Substitutions in a minibinder directed at a Jeotgalicoccus VOC family protein

Target sequence: MFKKLQSVMVYVEDVEAAKEFWTKKFDFVVKETIELPEDFKGYDLAPNDYAETSMTLFSKDFIRKYSPEVSLETPSLMFEVENIETLYEESKNKGVEVGELVEIPGTKTFNFQDGQGNYFAVGEPVE

Starting binder sequence: GGGRRLTPEEQKNMLQAFFDELKRYDDPEIRAEKAREFDEELERLEAEGRITERLLNLLKMLSQMMVKQ

Computed backbone of the complex, before any changes:
Amino acid sequence: MFKKLQSVMVYVEDVEAAKEFWTKKFDFVVKETIELPEDFKGYDLAPNDYAETSMTLFSKDFIRKYSPEVSLETPSLMFEVENIETLYEESKNKGVEVGELVEIPGTKTFNFQDGQGNYFAVGEPVE
Amino acid sequence: GGGRRLTPEEQKNMLQAFFDELKRYDDPEIRAEKAREFDEELERLEAEGRITERLLNLLKMLSQMMVKQ
């Protein structure tokens, strides 16, 4: 019986830059550092200490070398957020490349780039 | 009892040894067996306090990913 989505793997060209991006721009926390051969590192990140699902960063070079059958494509991810108007303005002020903040039925949302060619979405439910 | 966490170097060496062992085999059944053996060692390390439960789960996930070919 499935219990939860435990982690999503995200592959990036520069894992240190990605860790800096998520921690510095969005206050994600590093839940674990994975020490890998040849000084590769992985980082298990979460939006906060309470999140049940994490995002695990690995280097594309590491995956190309050790598990070349694995797809390197970033999955389409949407994060639930609160105070999305404030988040939007703070993201712009921190230099994050963001799309337009829009409202669709039930949700306010915007997209952003991680600086490595990956796009992500955030959404805040509206009641 | 060994309650001391693995150092970064010990962790790297352990993973390197596992990856080297997997490289010796193309057969998915054999690779899966090697991953099960590795996961059992990880469980022993966690029980001894040498790795965290979070790291145990991440490394087990990594071992499954490395089995794929």

The site on this VOC family protein comprises a sheet surface (including M9, Y11, K31 to P37, D44 and F58), a helix bearing F62 and Y66, and the loop that follows it. The 69-residue binder sets helix 1 against target E35 to P37, F62 and Y66, while helix 3 runs from target K31 across the sheet to S67 and V70. All structures and binding effects described here are computed, and none was measured. Substitutions are always in the binder, and each design is compared with the baseline, the best design up to that point.

Design 1. Predicted affinity following F19M is about the same as the baseline. Methionine, like the helix 1 phenylalanine it replaces, lies against target P37, F62 and Y66, suggesting that a flexible nonpolar chain can stand in for the ring. F19 is retained.

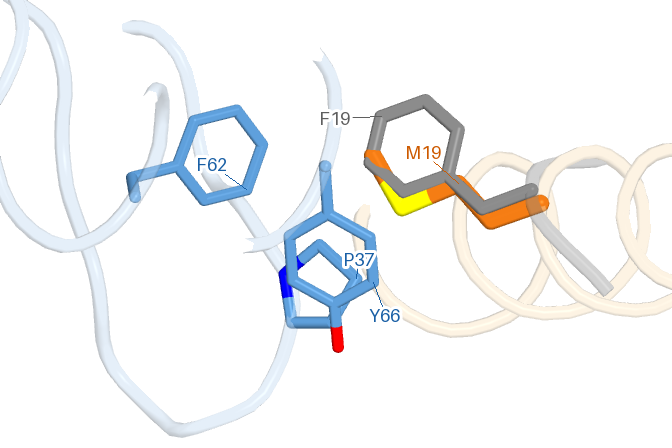
F19M beside target P37, F62 and Y66, with the old side chain gray, the new one orange and target residues blue. In every panel, a dashed line is a polar contact in that particular model; some don't hold up in repeat predictions, and the text doesn't count them.

Design 2. Q11L/Q16E lowers predicted affinity. In helix 1, leucine loses the contact Q11 made with target E35, while E16 still rests on target P37. Added negative charge may suit this acidic stretch poorly, but the two effects cannot be separated. Neither substitution is kept.

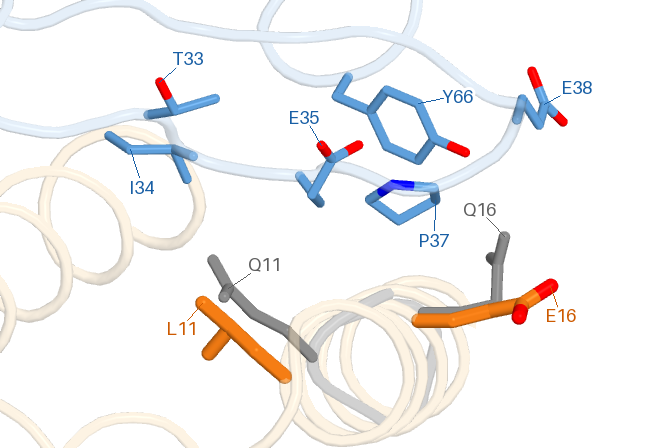
Q11L/Q16E with target E35, P37 and E38.

Design 3. Introducing L15K/F19I/T52H sharply decreases predicted affinity, and the binder cannot be placed reliably. In the baseline, L15 and F19 cover target L36, P37, F62 and Y66 between them, and loop residue T52 hydrogen-bonds to target E32. Putting lysine on a nonpolar patch is one plausible cost. All three are dropped.

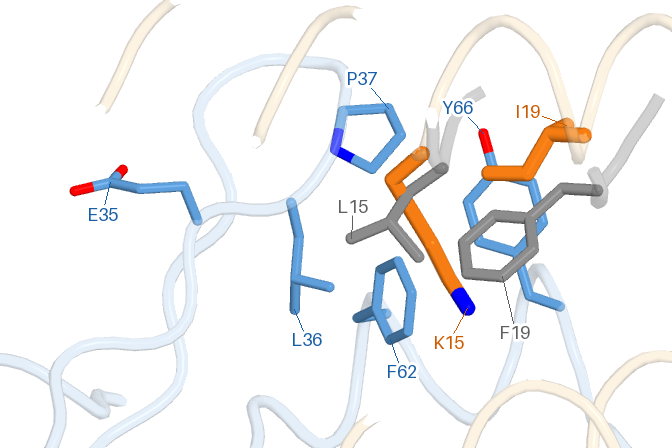
L15K and F19I with target L36, P37, F62 and Y66.

Design 4. With R54Y/M61A, the modelled complex weakens. In helix 3, tyrosine trades the salt bridge between R54 and target D44 for hydrogen bonds to target D44 and S54, and alanine only grazes target M9, where M61 sat. Either the lost charge pair or the lost bulk could be responsible. The baseline stands.

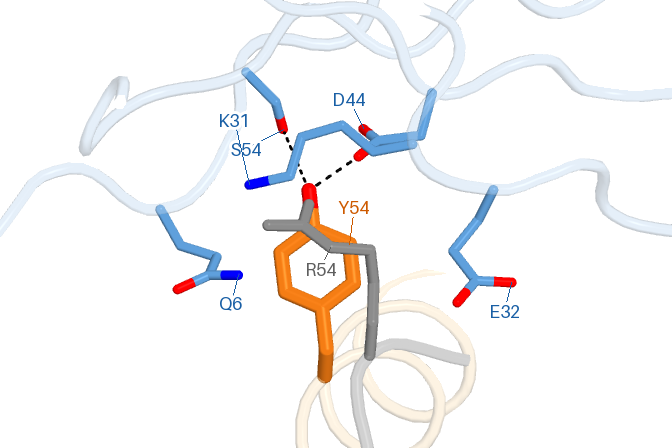
R54Y with target K31, E32, D44 and S54.

Design 5. The prediction places K12I above the baseline. Isoleucine in helix 1 gives up a salt bridge to target D39, keeps contact with target E35 and L36, and also reaches P37. Nonpolar cover of this stretch appears to be worth more than the charge pair. K12I is carried forward.

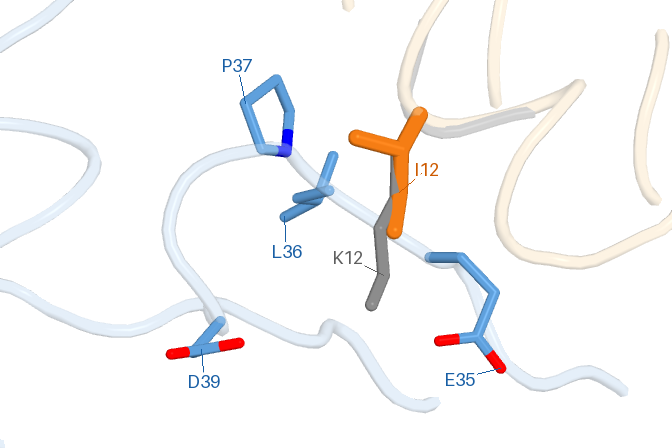
K12I with target E35, L36, P37 and D39.

Design 6. Relative to the baseline, Q11R/I12K/D39S is predicted to bind worse. K12 recovers its salt bridge to target D39 but loses target P37, reversing design 5. R11 leaves target E35 and just brushes T33. Binder position 39, in helix 2, has no persistent target contact with either side chain. Nothing is adopted.

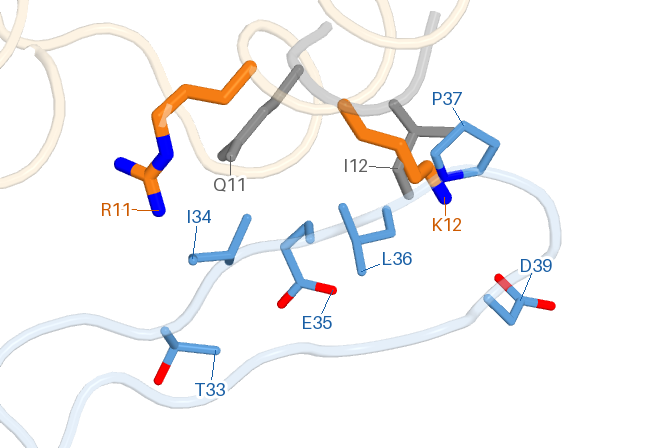
Q11R and I12K with target T33, E35, L36, P37 and D39.

Design 7. Predicted affinity following L15F/L55F decreases. F15 adds target I34 to the leucine's contacts with L36 and P37, and F55 in helix 3 meets target I34 as well as E32. These added contacts do not explain the decline, although the rings may fit less comfortably than leucine. Both leucines stay.

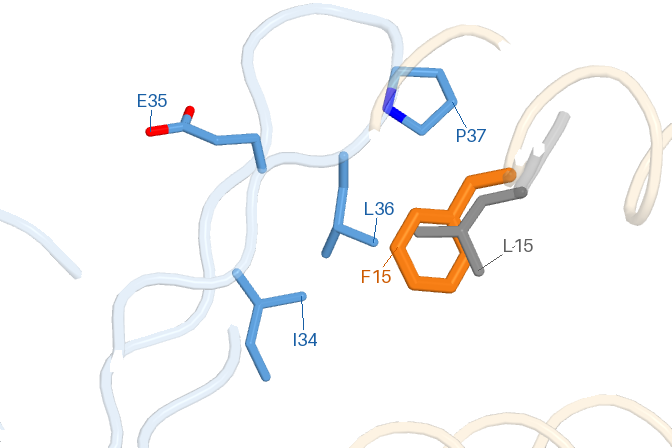
L15F with target I34, L36 and P37.

Design 8. L55R/L58W/M65F greatly lowers predicted affinity and leaves no dependable model of the complex. The original helix 3 side chains lie on target E32, I34, D44 and Y11. Three bulkier replacements may keep the helix from seating on the sheet, though none can be singled out. The set is discarded.

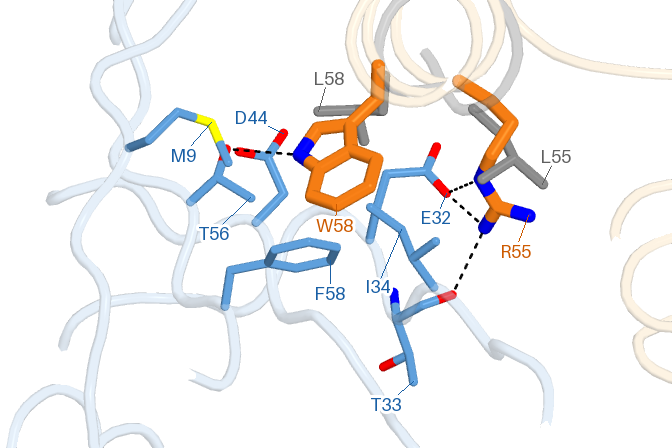
L55R and L58W with target E32, I34, D44 and F58.

Design 9. Introducing P8A leaves predicted affinity essentially unchanged. Alanine near the start of helix 1 touches target E35 just as proline does, so this contact seems not to need the proline ring. P8 remains.

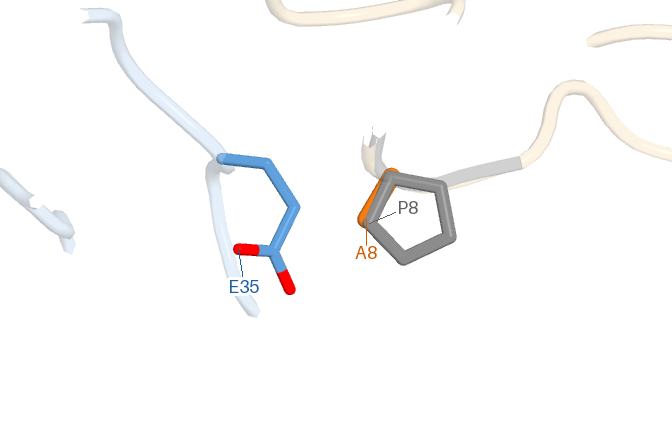
P8A with target E35.

Design 10. Owing to L15M/Q16R, the modelled complex strengthens. M15 keeps target L36 but no longer meets P37, on which R16 rests as the glutamine did. The contacts offer no clear reason for the gain. Arginine may complement the nearby acidic residues, though no new salt bridge appears. Both substitutions enter the baseline.

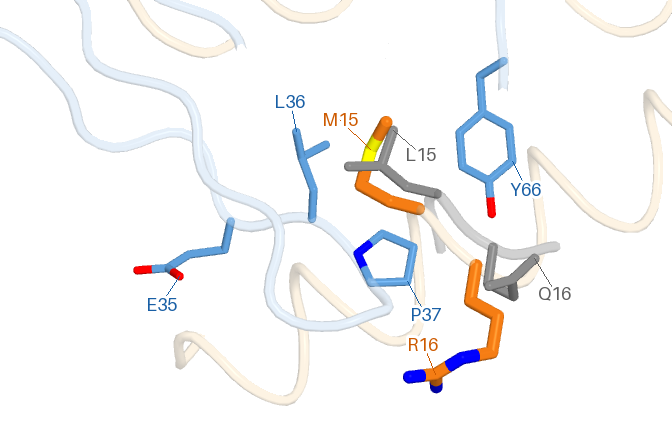
L15M/Q16R with target E35, L36 and P37.

Design 11. K23M/D39N/N57R ranks above the baseline in predicted binding. M23 in helix 1 settles against target Y66, whereas lysine had no stable partner, and R57 in helix 3 turns a marginal contact with target Q6 into a fuller one. Binder N39 stays off the interface. Elsewhere, binder F19 gains target L36, and binder Q69 forms a backbone hydrogen bond with target E69. The wider footprint plausibly helps, but credit belongs to the set, which is carried forward.

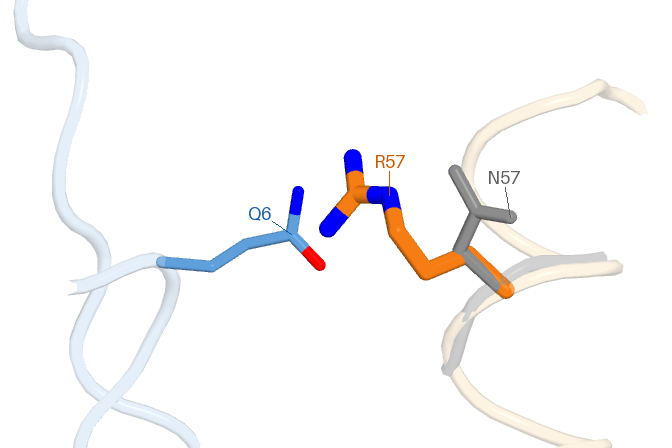
N57R with target Q6.

Design 12. Relative to the baseline, L55F is expected to bind worse. Phenylalanine contacts target E32 and I34, as leucine does, so the partners alone do not account for the loss. Tested by itself here, the ring seems a poorer fit, consistent with design 7. L55 is kept.

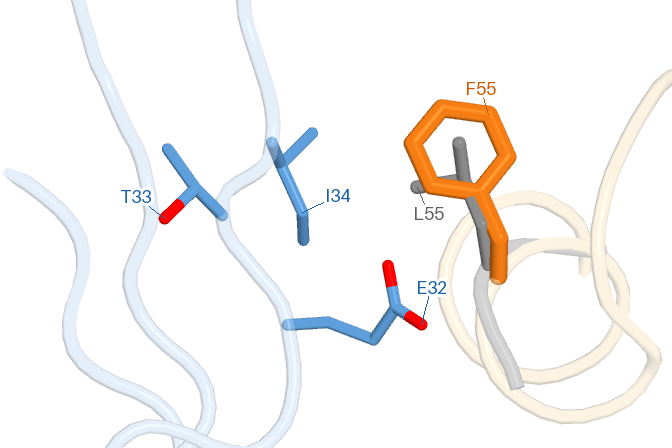
L55F with target E32, T33 and I34.

Design 13. Predicted affinity following Q11R/M15L/R16E decreases. R11 now forms a salt bridge with target E35, L15 touches target P37 instead of L36, and E16 remains on P37. Binder F19 also loses target L36. The new charge pair apparently cannot offset the other changes, which include a charge reversal beside an acidic stretch. The baseline is unchanged.

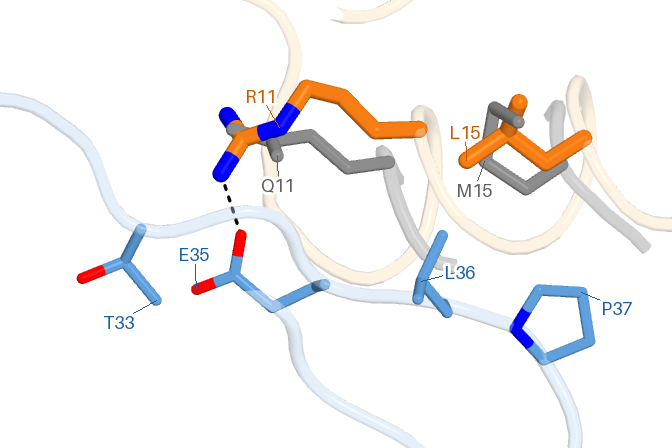
Q11R and M15L with target E35, L36 and P37.

Design 14. I12K/K68A lowers predicted affinity. K12 again exchanges target P37 for the salt bridge to target D39, and alanine in helix 3 removes a slight contact with target E69. The binder's backbone hydrogen bonds to target S67 and E69 disappear, as does the contact of M23 with target Y66. The result agrees with design 5, although K68A may contribute. Neither is retained.

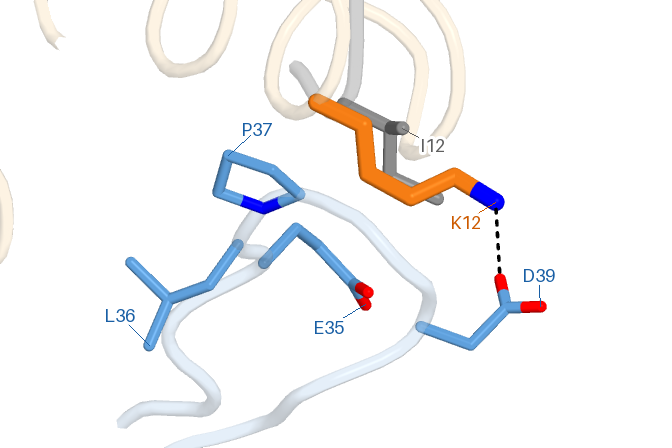
I12K with target E35, L36, P37 and D39.

Design 15. Introducing M61K leaves predicted affinity about where it was. Lysine keeps the contact with target M9, loses F58 and hydrogen-bonds to target S7. Its long aliphatic stem and polar tip may together compensate for the methionine. M61 stays.

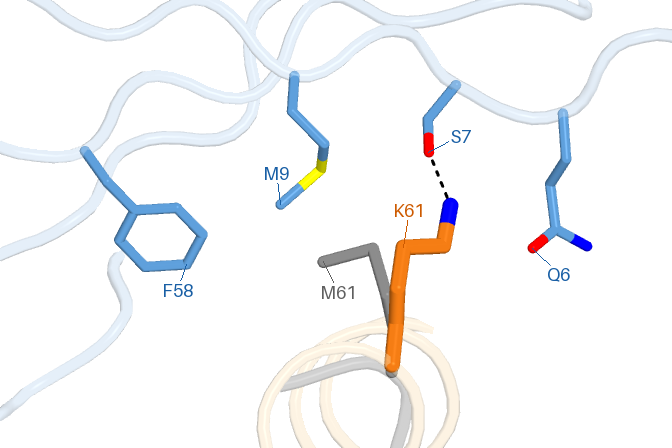
M61K with target S7, M9 and F58.

Design 16. With I12Y/R54Y, the modelled complex weakens greatly. Y12 touches target L36 and P37 but not E35, and Y54 once more replaces the salt bridge to target D44 with hydrogen bonds. Binder R16 and F19 lose target P37 and L36 respectively, perhaps because the larger residue at 12 shifts helix 1. R54Y also figures in design 4 but is never tested alone. Both are rejected.

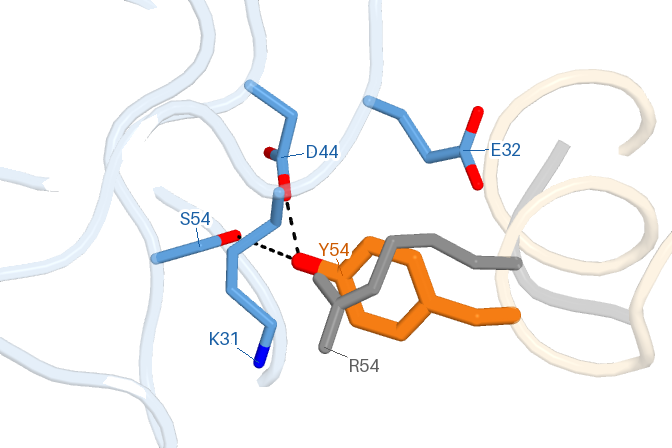
R54Y with target K31, E32, D44 and S54.

Design 17. The prediction places Q11H/M15Y/R54E far below the baseline, with no trustworthy binding geometry. Q11 and M15 previously lay on target E35 and L36. Glutamate at 54 could pair with target K31, but it would forfeit the salt bridge and face target E32 and D44. That repulsion is a plausible cause, as is the bulk of Y15. None is adopted.

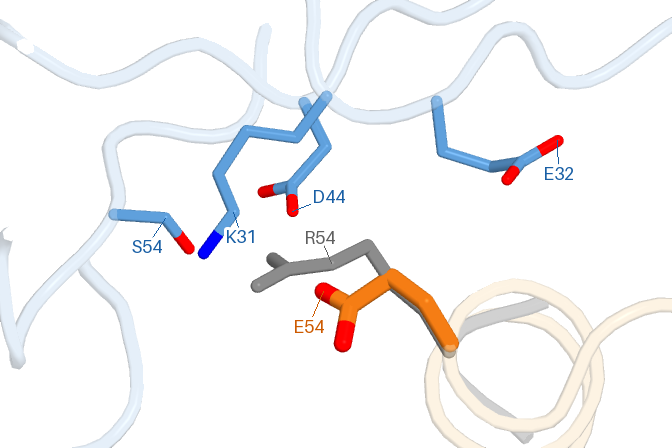
R54E with target K31, E32 and D44.

Design 18. Relative to the baseline, L55T is predicted to bind worse. Threonine still touches target E32 and I34 and adds a hydrogen bond to E32. Together with L55F, this suggests that the position favors the size and shape of leucine over either a ring or a small polar group. L55 is retained.

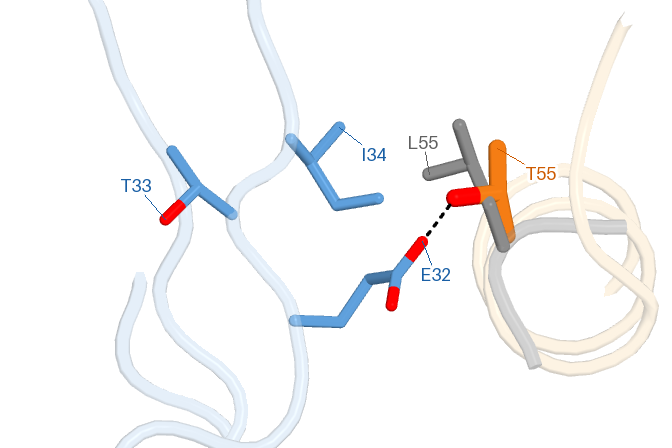
L55T with target E32, T33 and I34.

Design 19. Predicted affinity following Q11A/L58I is roughly maintained. Alanine still touches target E35, and isoleucine preserves the leucine's contacts with target E32, I34 and D44. A shorter side chain at 11 and a leucine isomer at 58 thus appear tolerable together. The pair is not carried forward.

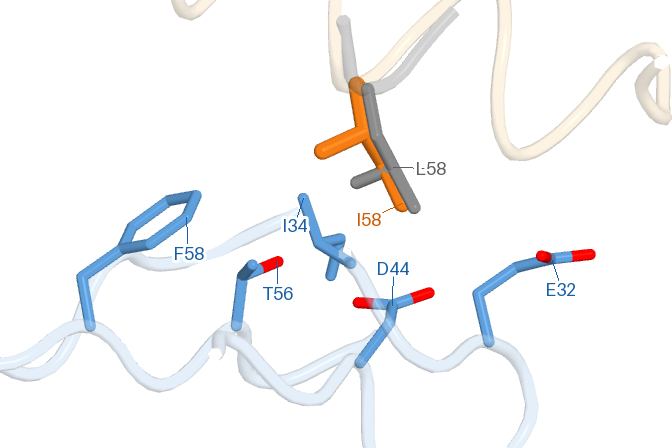
L58I with target E32, I34 and D44.

The best design overall is design 11, which carries K12I/L15M/Q16R/K23M/D39N/N57R. It is predicted to bind far better than the starting binder, and its interface is modelled with confidence.

Final binder sequence: GGGRRLTPEEQINMMRAFFDELMRYDDPEIRAEKAREFNEELERLEAEGRITERLLRLLKMLSQMMVKQ

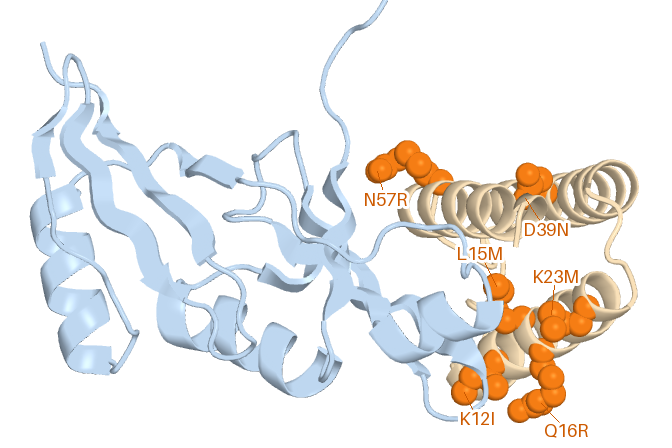
The final complex, with the target pale blue, the binder pale orange and side chains that differ from the start shown as orange spheres.

The predictions favor nonpolar cover from helix 1 over target L36, P37, F62 and Y66. The clearest preference is isoleucine over lysine at binder position 12, even at the cost of a salt bridge. Position 19 accepts phenylalanine or methionine. M15 with R16, and M23 with N39 and R57, are favored as sets. Positions 8 and 11 appear to tolerate alanine.

On helix 3, the predictions favor leucine at 55 and leucine or isoleucine at 58, both against target I34, and a long side chain, methionine or lysine, at 61 over target M9. Arginine at 54, paired with target D44, is worth keeping, although it is replaced only alongside other substitutions. Binder L62, M65 and M66 complete the nonpolar face but are not tested individually.

Phenylalanine and threonine at 55 are best avoided. With less certainty, because they occur only in combinations, so are glutamate at 16 or 54, lysine at 15, and aromatic residues at 12, 15, 54, 58 or 65. On this target, an added hydrogen bond or salt bridge does not by itself signal stronger predicted binding.